Designing a nanobody against a BspA family surface protein

The target is a BspA family leucine-rich repeat surface protein from Enterocloster, possibly a single domain of it: MWSEMIVTLKPINIGALADWDTGNVTDMSSMFDGCSSLTDLNALINWDTSAVNNMKAMFNGISQLTDTSALNDWDILNTSNFTNMFLNCPSHPEFTKRPGTWDGNGTFIPSA

The starting nanobody, numbered sequentially along its chain: QVQLQESGGGLVQAGGSLRLSCAASGQNISNFIMGWFRQAPGKEREFVALIGPKDRRTYYADSVQGRFTISRDNAETTVYLQMNSLKPEDTAVYYCAAMGLPSRDGPALRLYWGQGTQVTVSS

This is the structural model for those sequences.
């Protein structure tokens, strides 16, 4: 599981994620689930998320994650599953490219 | 599937150098994060070095910083670890690792390990 490896690799190693080519990825569910040592998501700011349809529990349980603004400009128009994306997180992004609201379980509910 | 095969390990005197190689097969690894880990007898596997996708960034454990260099070839098929100024404390089995994003057909954080190559540094 990636969560154990990311905890072990220290914060400077998360920067390696910034250079991934994500444009063909369709499923990012649980990708950072339980990565409790993460404090920011700046390495992910330029990820191409336009092909992703599933983000279920992607950031579940990251209790130190107080700033999620790096994700605000993600293209999430094709995403159909946001269930528990930020469950057990102190913060969630304010998506700029799709209107919606956040429920009490860290699920984004698109407006239409 | 990615298959990883390490080579280049051996016995070397303290202060010496070795170059480890990791040959990858099965699929293109250019979008993978590649790394080296090591495990000494009775210890947990520990991080040594990482190289990001497309050779952009490298990261090292504090214990090897300045002595070890990770690199990968232009064809993205082989990863190297140049180990200089070797110490007896570097004695371990060295494992190559490949970390990739999900393929188009499935959700998977993909982590692959090689079989390991022994490095022994004599005093």

Every structure and effect described here comes from computational modelling, and none is measured.

What happens when the starting nanobody takes G52S in CDR2, with S103E and R110Y in CDR3?

Prediction: affinity is higher, and this design becomes the current lead. Gly52 only grazed the target's Ala16, whereas serine rests against Ala16 and Asp19 and hydrogen-bonds to Asp19, a natural partner for a hydroxyl. The binder's Lys54 also gains a salt bridge to the target's Asp21. Glu103 just reaches the target's Asn24, and position 110 stays out of contact. The CDR2 contacts are a plausible cause, though the substitutions are not tested separately.

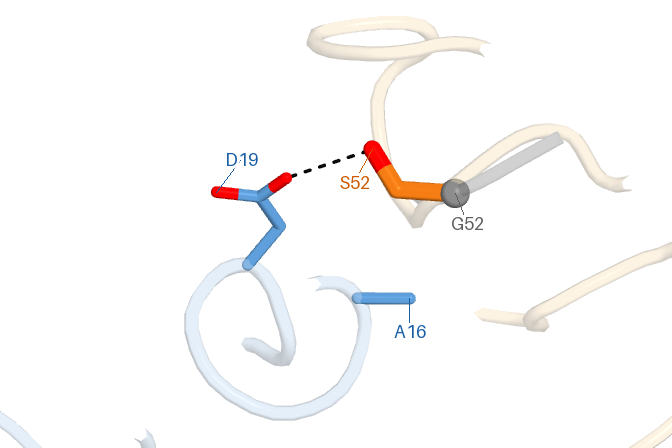
G52S beside the target's Ala16 and Asp19, with the old side chain in gray, the new one in orange and target residues in blue. The close-ups each come from a single predicted structure, whose polar contacts are dashed; the text counts only contacts that most of the models share.

How does the current lead respond to N31I in CDR1, with D105M and L111R in CDR3?

Prediction: affinity is much lower, and the lead stays. The model cannot place this variant reliably, so only the old contacts offer clues. Asn31 hydrogen-bonded to the backbone of the target's Asp21, which an isoleucine side chain cannot do. Leu111 lay against the target's Met5, where a long, positive arginine may fit poorly. Asp105 had no lasting contact.

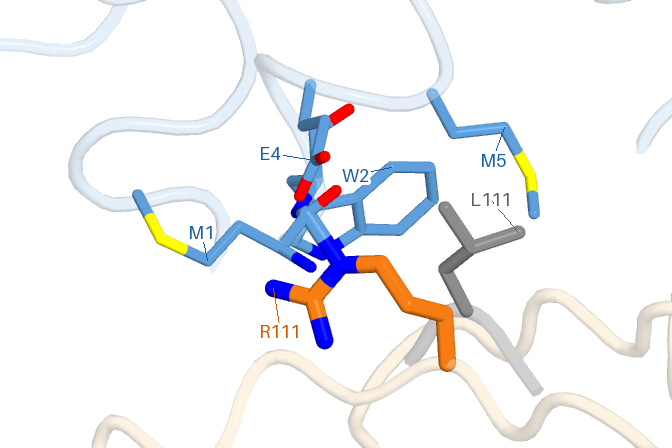
L111R with the target's Met1, Trp2, Glu4 and Met5.

What about N31F and P53Y, combined with L101Y and L111N?

Prediction: these give far lower affinity and no dependable binding arrangement, so none is kept. In the lead, CDR2's Pro53 touches the target's Asp19 and Trp20, and CDR3's Leu101 nestles against Trp20, Thr22 and Val25. With Asn31, they surround the target's Trp20 loop, which aromatic rings may crowd. Asn111 also gives up leucine's greasy surface beside the target's Met5.

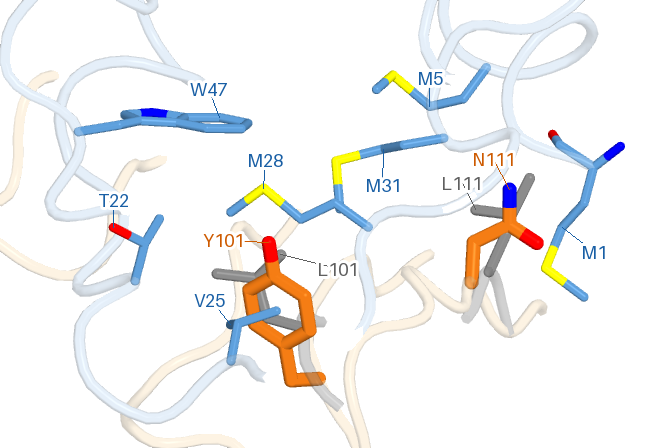
L101Y and L111N, laid onto the earlier design's pose, with target residues including Met5, Thr22 and Val25.

The next step brings I33L in CDR1, S52V and Y59H in CDR2, and L109W in CDR3. Which way does it go?

Prediction: affinity falls steeply, leaving the lead in place and the variant's position uncertain. Ile33 fitted against the target's Ala16, Leu17 and Trp20, and leucine branches differently. Valine lacks Ser52's hydroxyl, histidine is shorter than the tyrosine that reached the target's Ala16 backbone, and tryptophan needs more room than Leu109 beside the target's Trp2. Any of these could be responsible.

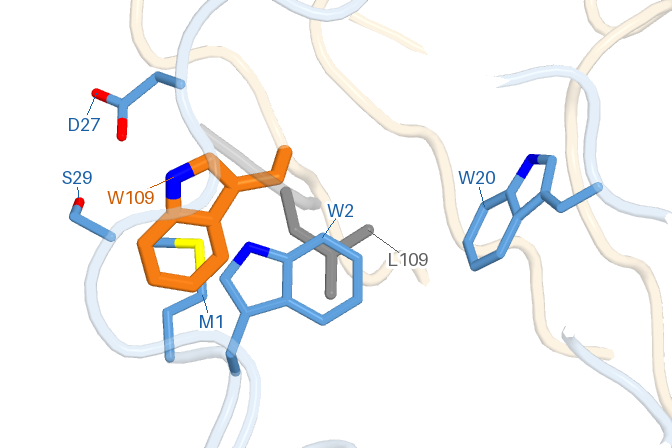
L109W with target residues including Trp2, Trp20 and Asp27.

What follows from S52P together with A108N in CDR3?

Prediction: affinity is lower, and both are dropped. Pro52 still touches the target's Ala16 and Asp19 but cannot donate serine's hydrogen bond. The binder's Arg57 loses its salt bridge to Asp19, and Phe47 and Leu111 lose contacts too, although Arg104 meets the target's Thr26. Position 108 makes no steady contact either way, so a stiff proline may be unsettling CDR2.

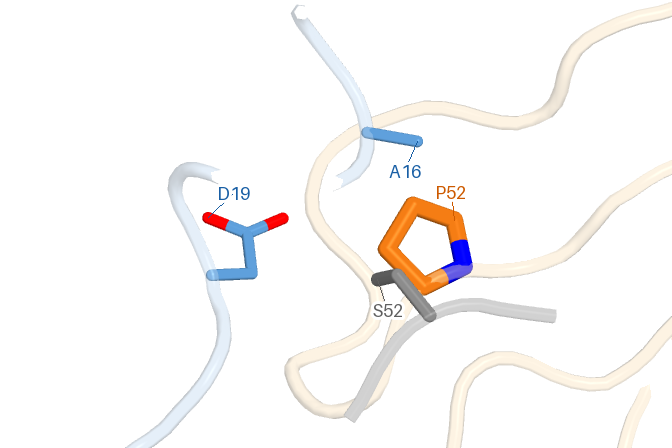
S52P with the target's Ala16 and Asp19.

How do L50F and P53H in CDR2 fare alongside A108L?

Prediction: a large drop in affinity leaves the lead unchanged. No trustworthy complex emerges. Leu50 sat against the target's Leu9, and Pro53 against Asp19 and Trp20, while Ala108 was free of lasting contact. Both CDR2 replacements are bulkier, and since tyrosine at 53 also came with a large drop, that site may lack room for an aromatic ring.

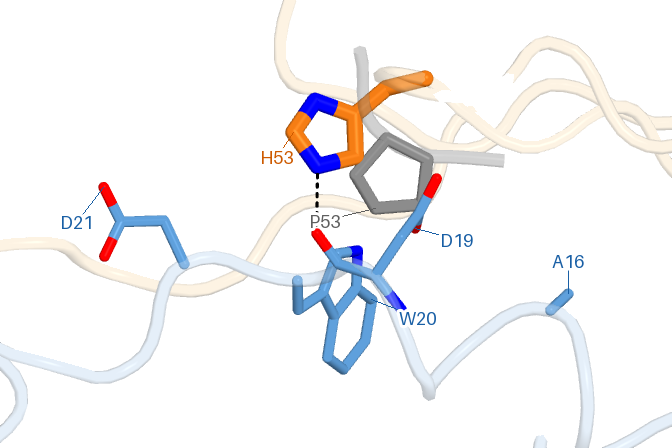
P53H with the target's Ala16, Asp19, Trp20 and Asp21.

And if CDR3 takes P102R and L111D?

Prediction: affinity rises, making this the current lead, with the first step's substitutions retained. Leu111 simply leaned on the target's Met5. Aspartate keeps that contact and hydrogen-bonds to Ser3 and the backbone of Glu4 and Met5. These residues begin a helix, where exposed backbone NH groups welcome a negative charge, so Asp111 probably acts as a cap. Arg102, like proline, only skims the target's Val25. The binder's Phe37, Met99 and Glu103 gain contacts, while Leu50 leaves the target's Leu9.

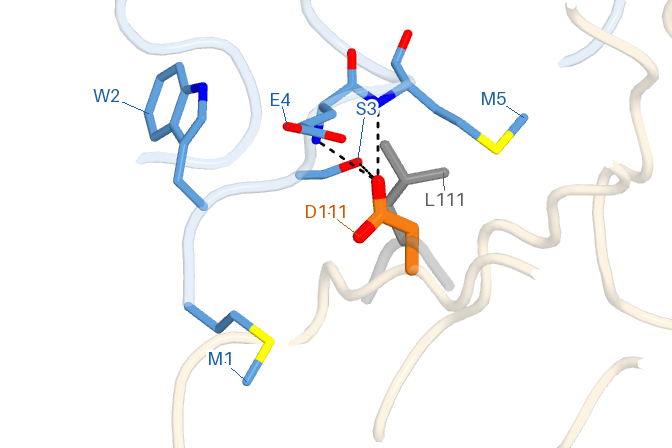
L111D with the target's Met1 through Met5.

What does pairing N31I with Y59E do?

Prediction: the pair lowers affinity and is set aside. Ile31 keeps its backbone hydrogen bond to the target's Trp20 but loses asparagine's hold on Asp21. Tyr59 lay across the target's Asn13, Gly15 and Ala16, with hydrogen bonds to the backbone there, whereas glutamate hardly reaches Asn13. The binder's Arg57 picks up a bond to the target's Gly15, apparently too little to replace the broad ring and Asn31.

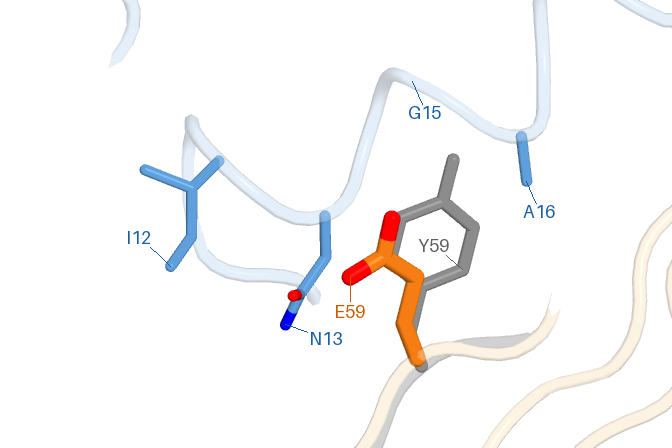
Y59E with the target's Ile12, Asn13, Gly15 and Ala16.

Where do N31H and D111W take the design?

Prediction: to much lower affinity, so the lead stands. His31 retains only the backbone bond to the target's Trp20, which suggests that polarity alone cannot replace asparagine's shape. Trp111 brushes the target's Trp2, Met5 and Ile6 and forms none of aspartate's hydrogen bonds. The binder's Lys54 and Asp55 gain backbone bonds to the target's Asp19, but these evidently do not compensate.

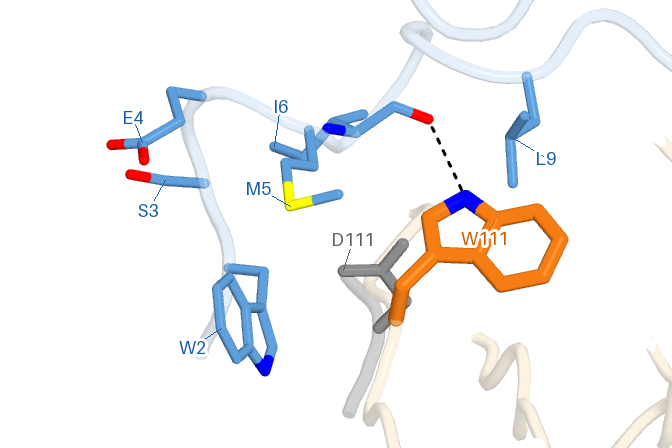
D111W with target residues including Ser3, Glu4, Met5 and Ile6.

What comes of S52K and Y59Q in CDR2, plus L101Y and R102V in CDR3?

Prediction: affinity is far lower, with no convincing placement, and nothing carries forward. Lysine might seem suited to the target's Asp19, but it is much longer than Ser52. Glutamine removes Tyr59's ring, and tyrosine again enlarges Leu101 beside the target's Trp20 and Val25. Arg102 had little contact to lose, so the other sites are likelier causes.

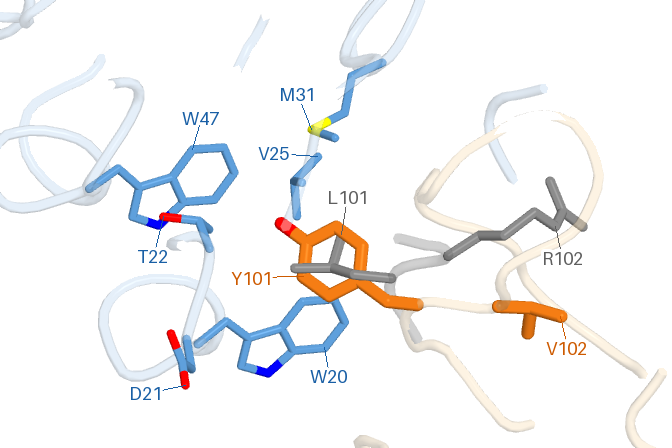
L101Y and R102V with target residues including Trp20, Thr22 and Val25.

What is the effect of N31T with E103R?

Prediction: affinity ends up well below that of the lead, which stays. Thr31 holds the backbone bond to the target's Trp20 but lets go of Asp21. Arg103 still touches the target's Asn24, yet the hydrogen bonds that Glu103's backbone made with Thr26 disappear. A side chain cannot remove backbone atoms, so the CDR3 loop has presumably shifted.

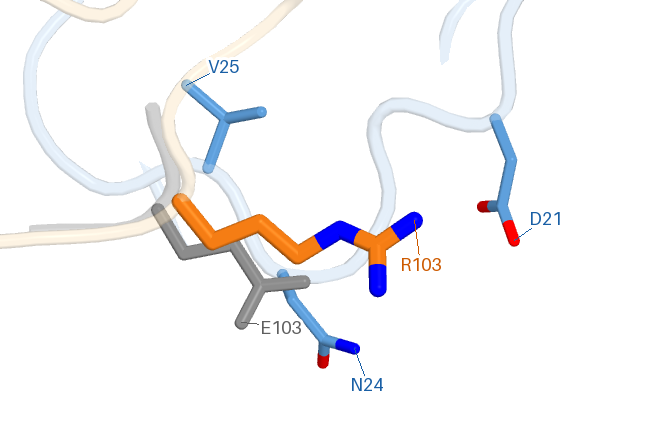
E103R with the target's Asp21, Asn24 and Val25.

How do P53T and R56S in CDR2 play out with P107I in CDR3?

Prediction: affinity is essentially unchanged, and the lead is kept. Thr53 trades proline's packing for hydrogen bonds with the target's Asp19, which the binder's Lys54 also engages. In exchange, Ser56 nearly loses touch with Asp19, Arg57 gives up its salt bridge, and Tyr59 loses its bond to the target's Ala16. Ile107 is as marginal as proline near the target's Asp27 and Ser29. Gains and losses appear to cancel.

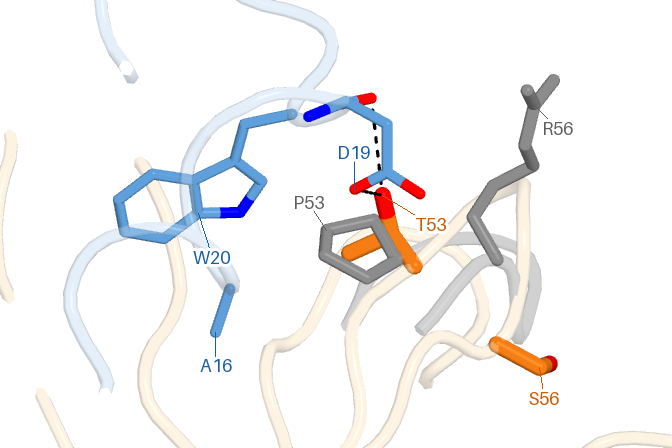
P53T and R56S with the target's Ala16, Asp19 and Trp20.

What if CDR3 carries E103T and D111I?

Prediction: lower affinity results, and neither is adopted. Thr103 preserves the contact with the target's Asn24 and part of the bonding to Thr26. Ile111 packs against the target's Trp2 and Met5, but its hydrocarbon side chain cannot accept hydrogen bonds from the start of the helix. That loss is the likelier cause, though contacts also shift around CDR2.

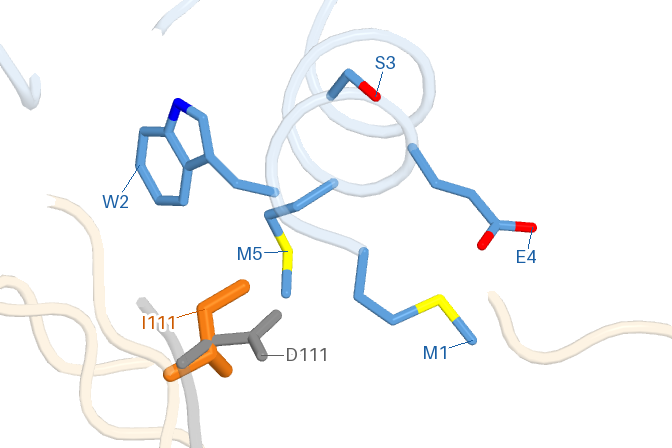
D111I with the target's Met1 through Met5.

What happens when N31T joins S52G and D111L, which restore starting residues?

Prediction: affinity drops sharply, and the lead holds. Thr31 again misses the target's Asp21, Gly52 loses serine's contacts with Ala16 and Asp19, and Leu111 touches Met5 without aspartate's hydrogen bonds. The binder's Leu109 and framework Trp113 also part from the target's Ser3 and Glu4, respectively. Polar contacts vanish at well-separated sites, which may explain the size of the drop.

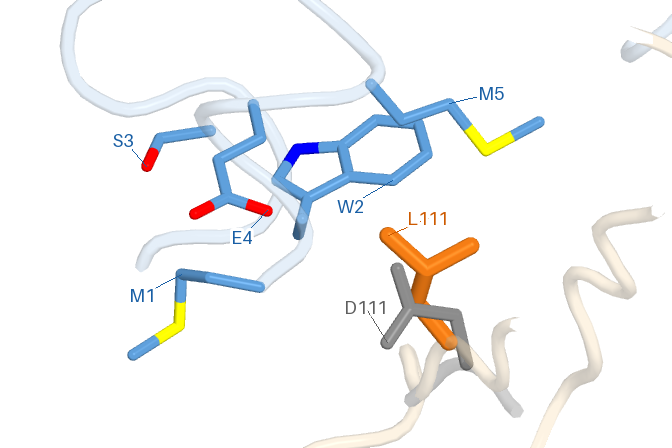
D111L with the target's Met1 through Met5.

How does the combination of N31R and L109Q compare?

Prediction: its affinity is much lower, so it is discarded. Arginine might be expected to pair with the target's Asp21, yet it only grazes Asp21 and Trp20, and even the backbone bond is gone. Leu109 fitted among the target's Ser3, Ile6, Trp20 and Met31, while glutamine keeps only Met31. A polar amide probably suits this largely hydrophobic patch poorly.

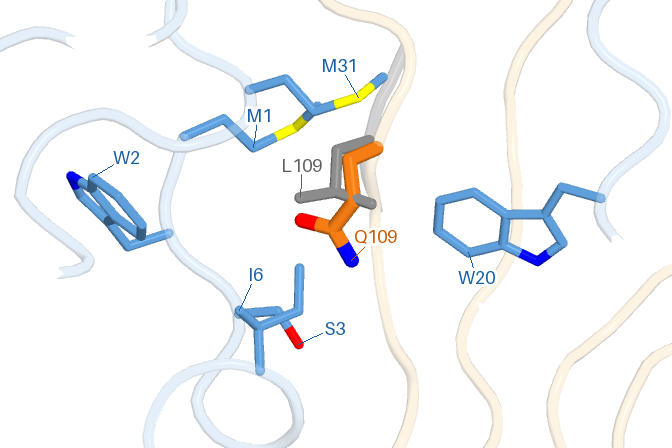
L109Q with target residues including Ser3, Ile6, Trp20 and Met31.

What do P53N and D55G in CDR2 bring, along with R104Y and D105G in CDR3?

Prediction: affinity is higher, and this becomes the current lead. Asn53 keeps proline's contact with the target's Trp20 and adds a hydrogen bond to the Asp19 backbone. The binder's Leu50 and Arg57 gain contacts with the target's Ala16 and Ala18, while Ser52 and Arg56 release Asp19, so serine's hydrogen bond appears dispensable here. Positions 55 and 105 remain out of contact, and 104 only skims the target's Thr26. Removing aspartates near an acidic surface may help, but no substitution can be credited alone.

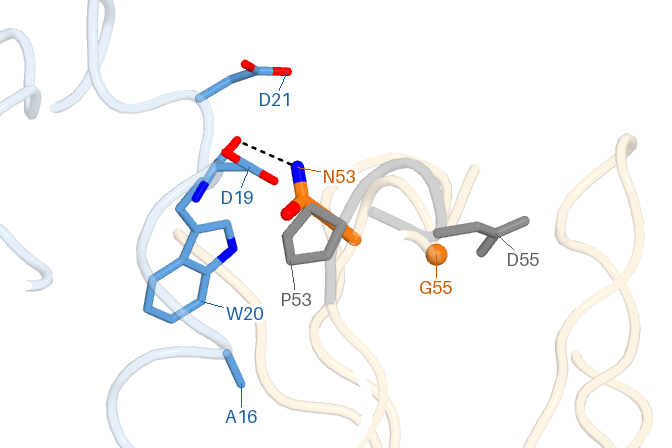
P53N and D55G with the target's Ala16, Asp19, Trp20 and Asp21.

This lead is the best design overall, with a confidently modelled interface and far higher predicted affinity than the start. It carries G52S, P53N, D55G, P102R, S103E, R104Y, D105G, R110Y and L111D.

Its sequence is: QVQLQESGGGLVQAGGSLRLSCAASGQNISNFIMGWFRQAPGKEREFVALISNKGRRTYYADSVQGRFTISRDNAETTVYLQMNSLKPEDTAVYYCAAMGLREYGGPALYDYWGQGTQVTVSS

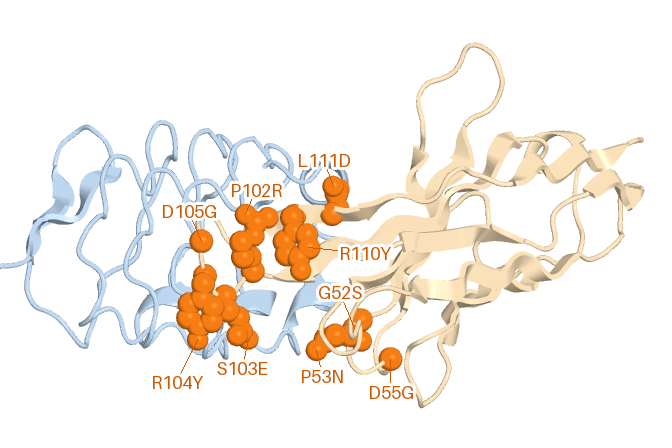
The final complex, with the target in pale blue, the binder in pale orange and side chains that differ from the start as orange spheres.

For this target, the predictions favor precise polar contacts around a hydrophobic center, although every step changes several residues and so each preference is an inference. They favor aspartate at binder position 111, facing the target's Ser3, Glu4 and Met5, and asparagine at 31, holding Trp20 and Asp21. Every variant that replaces Asn31 has lower predicted affinity. Between these anchors, the binder's Ile33, Met99, Leu101 and Leu109 supply nonpolar packing around the target's Trp20.

In CDR2, the predictions favor small polar residues at 52 and 53, tyrosine at 59 across the target's Ile12 to Ala16, and positive Lys54 and Arg57 opposite the target's Asp21 and Asp19. In CDR3, they favor Glu103, whose backbone meets the target's Thr26. They disfavor aromatic rings at 53 and 101, proline or larger side chains at 52, either tryptophan or glutamine at 109, and trading Asp111's hydrogen bonds for hydrophobic bulk.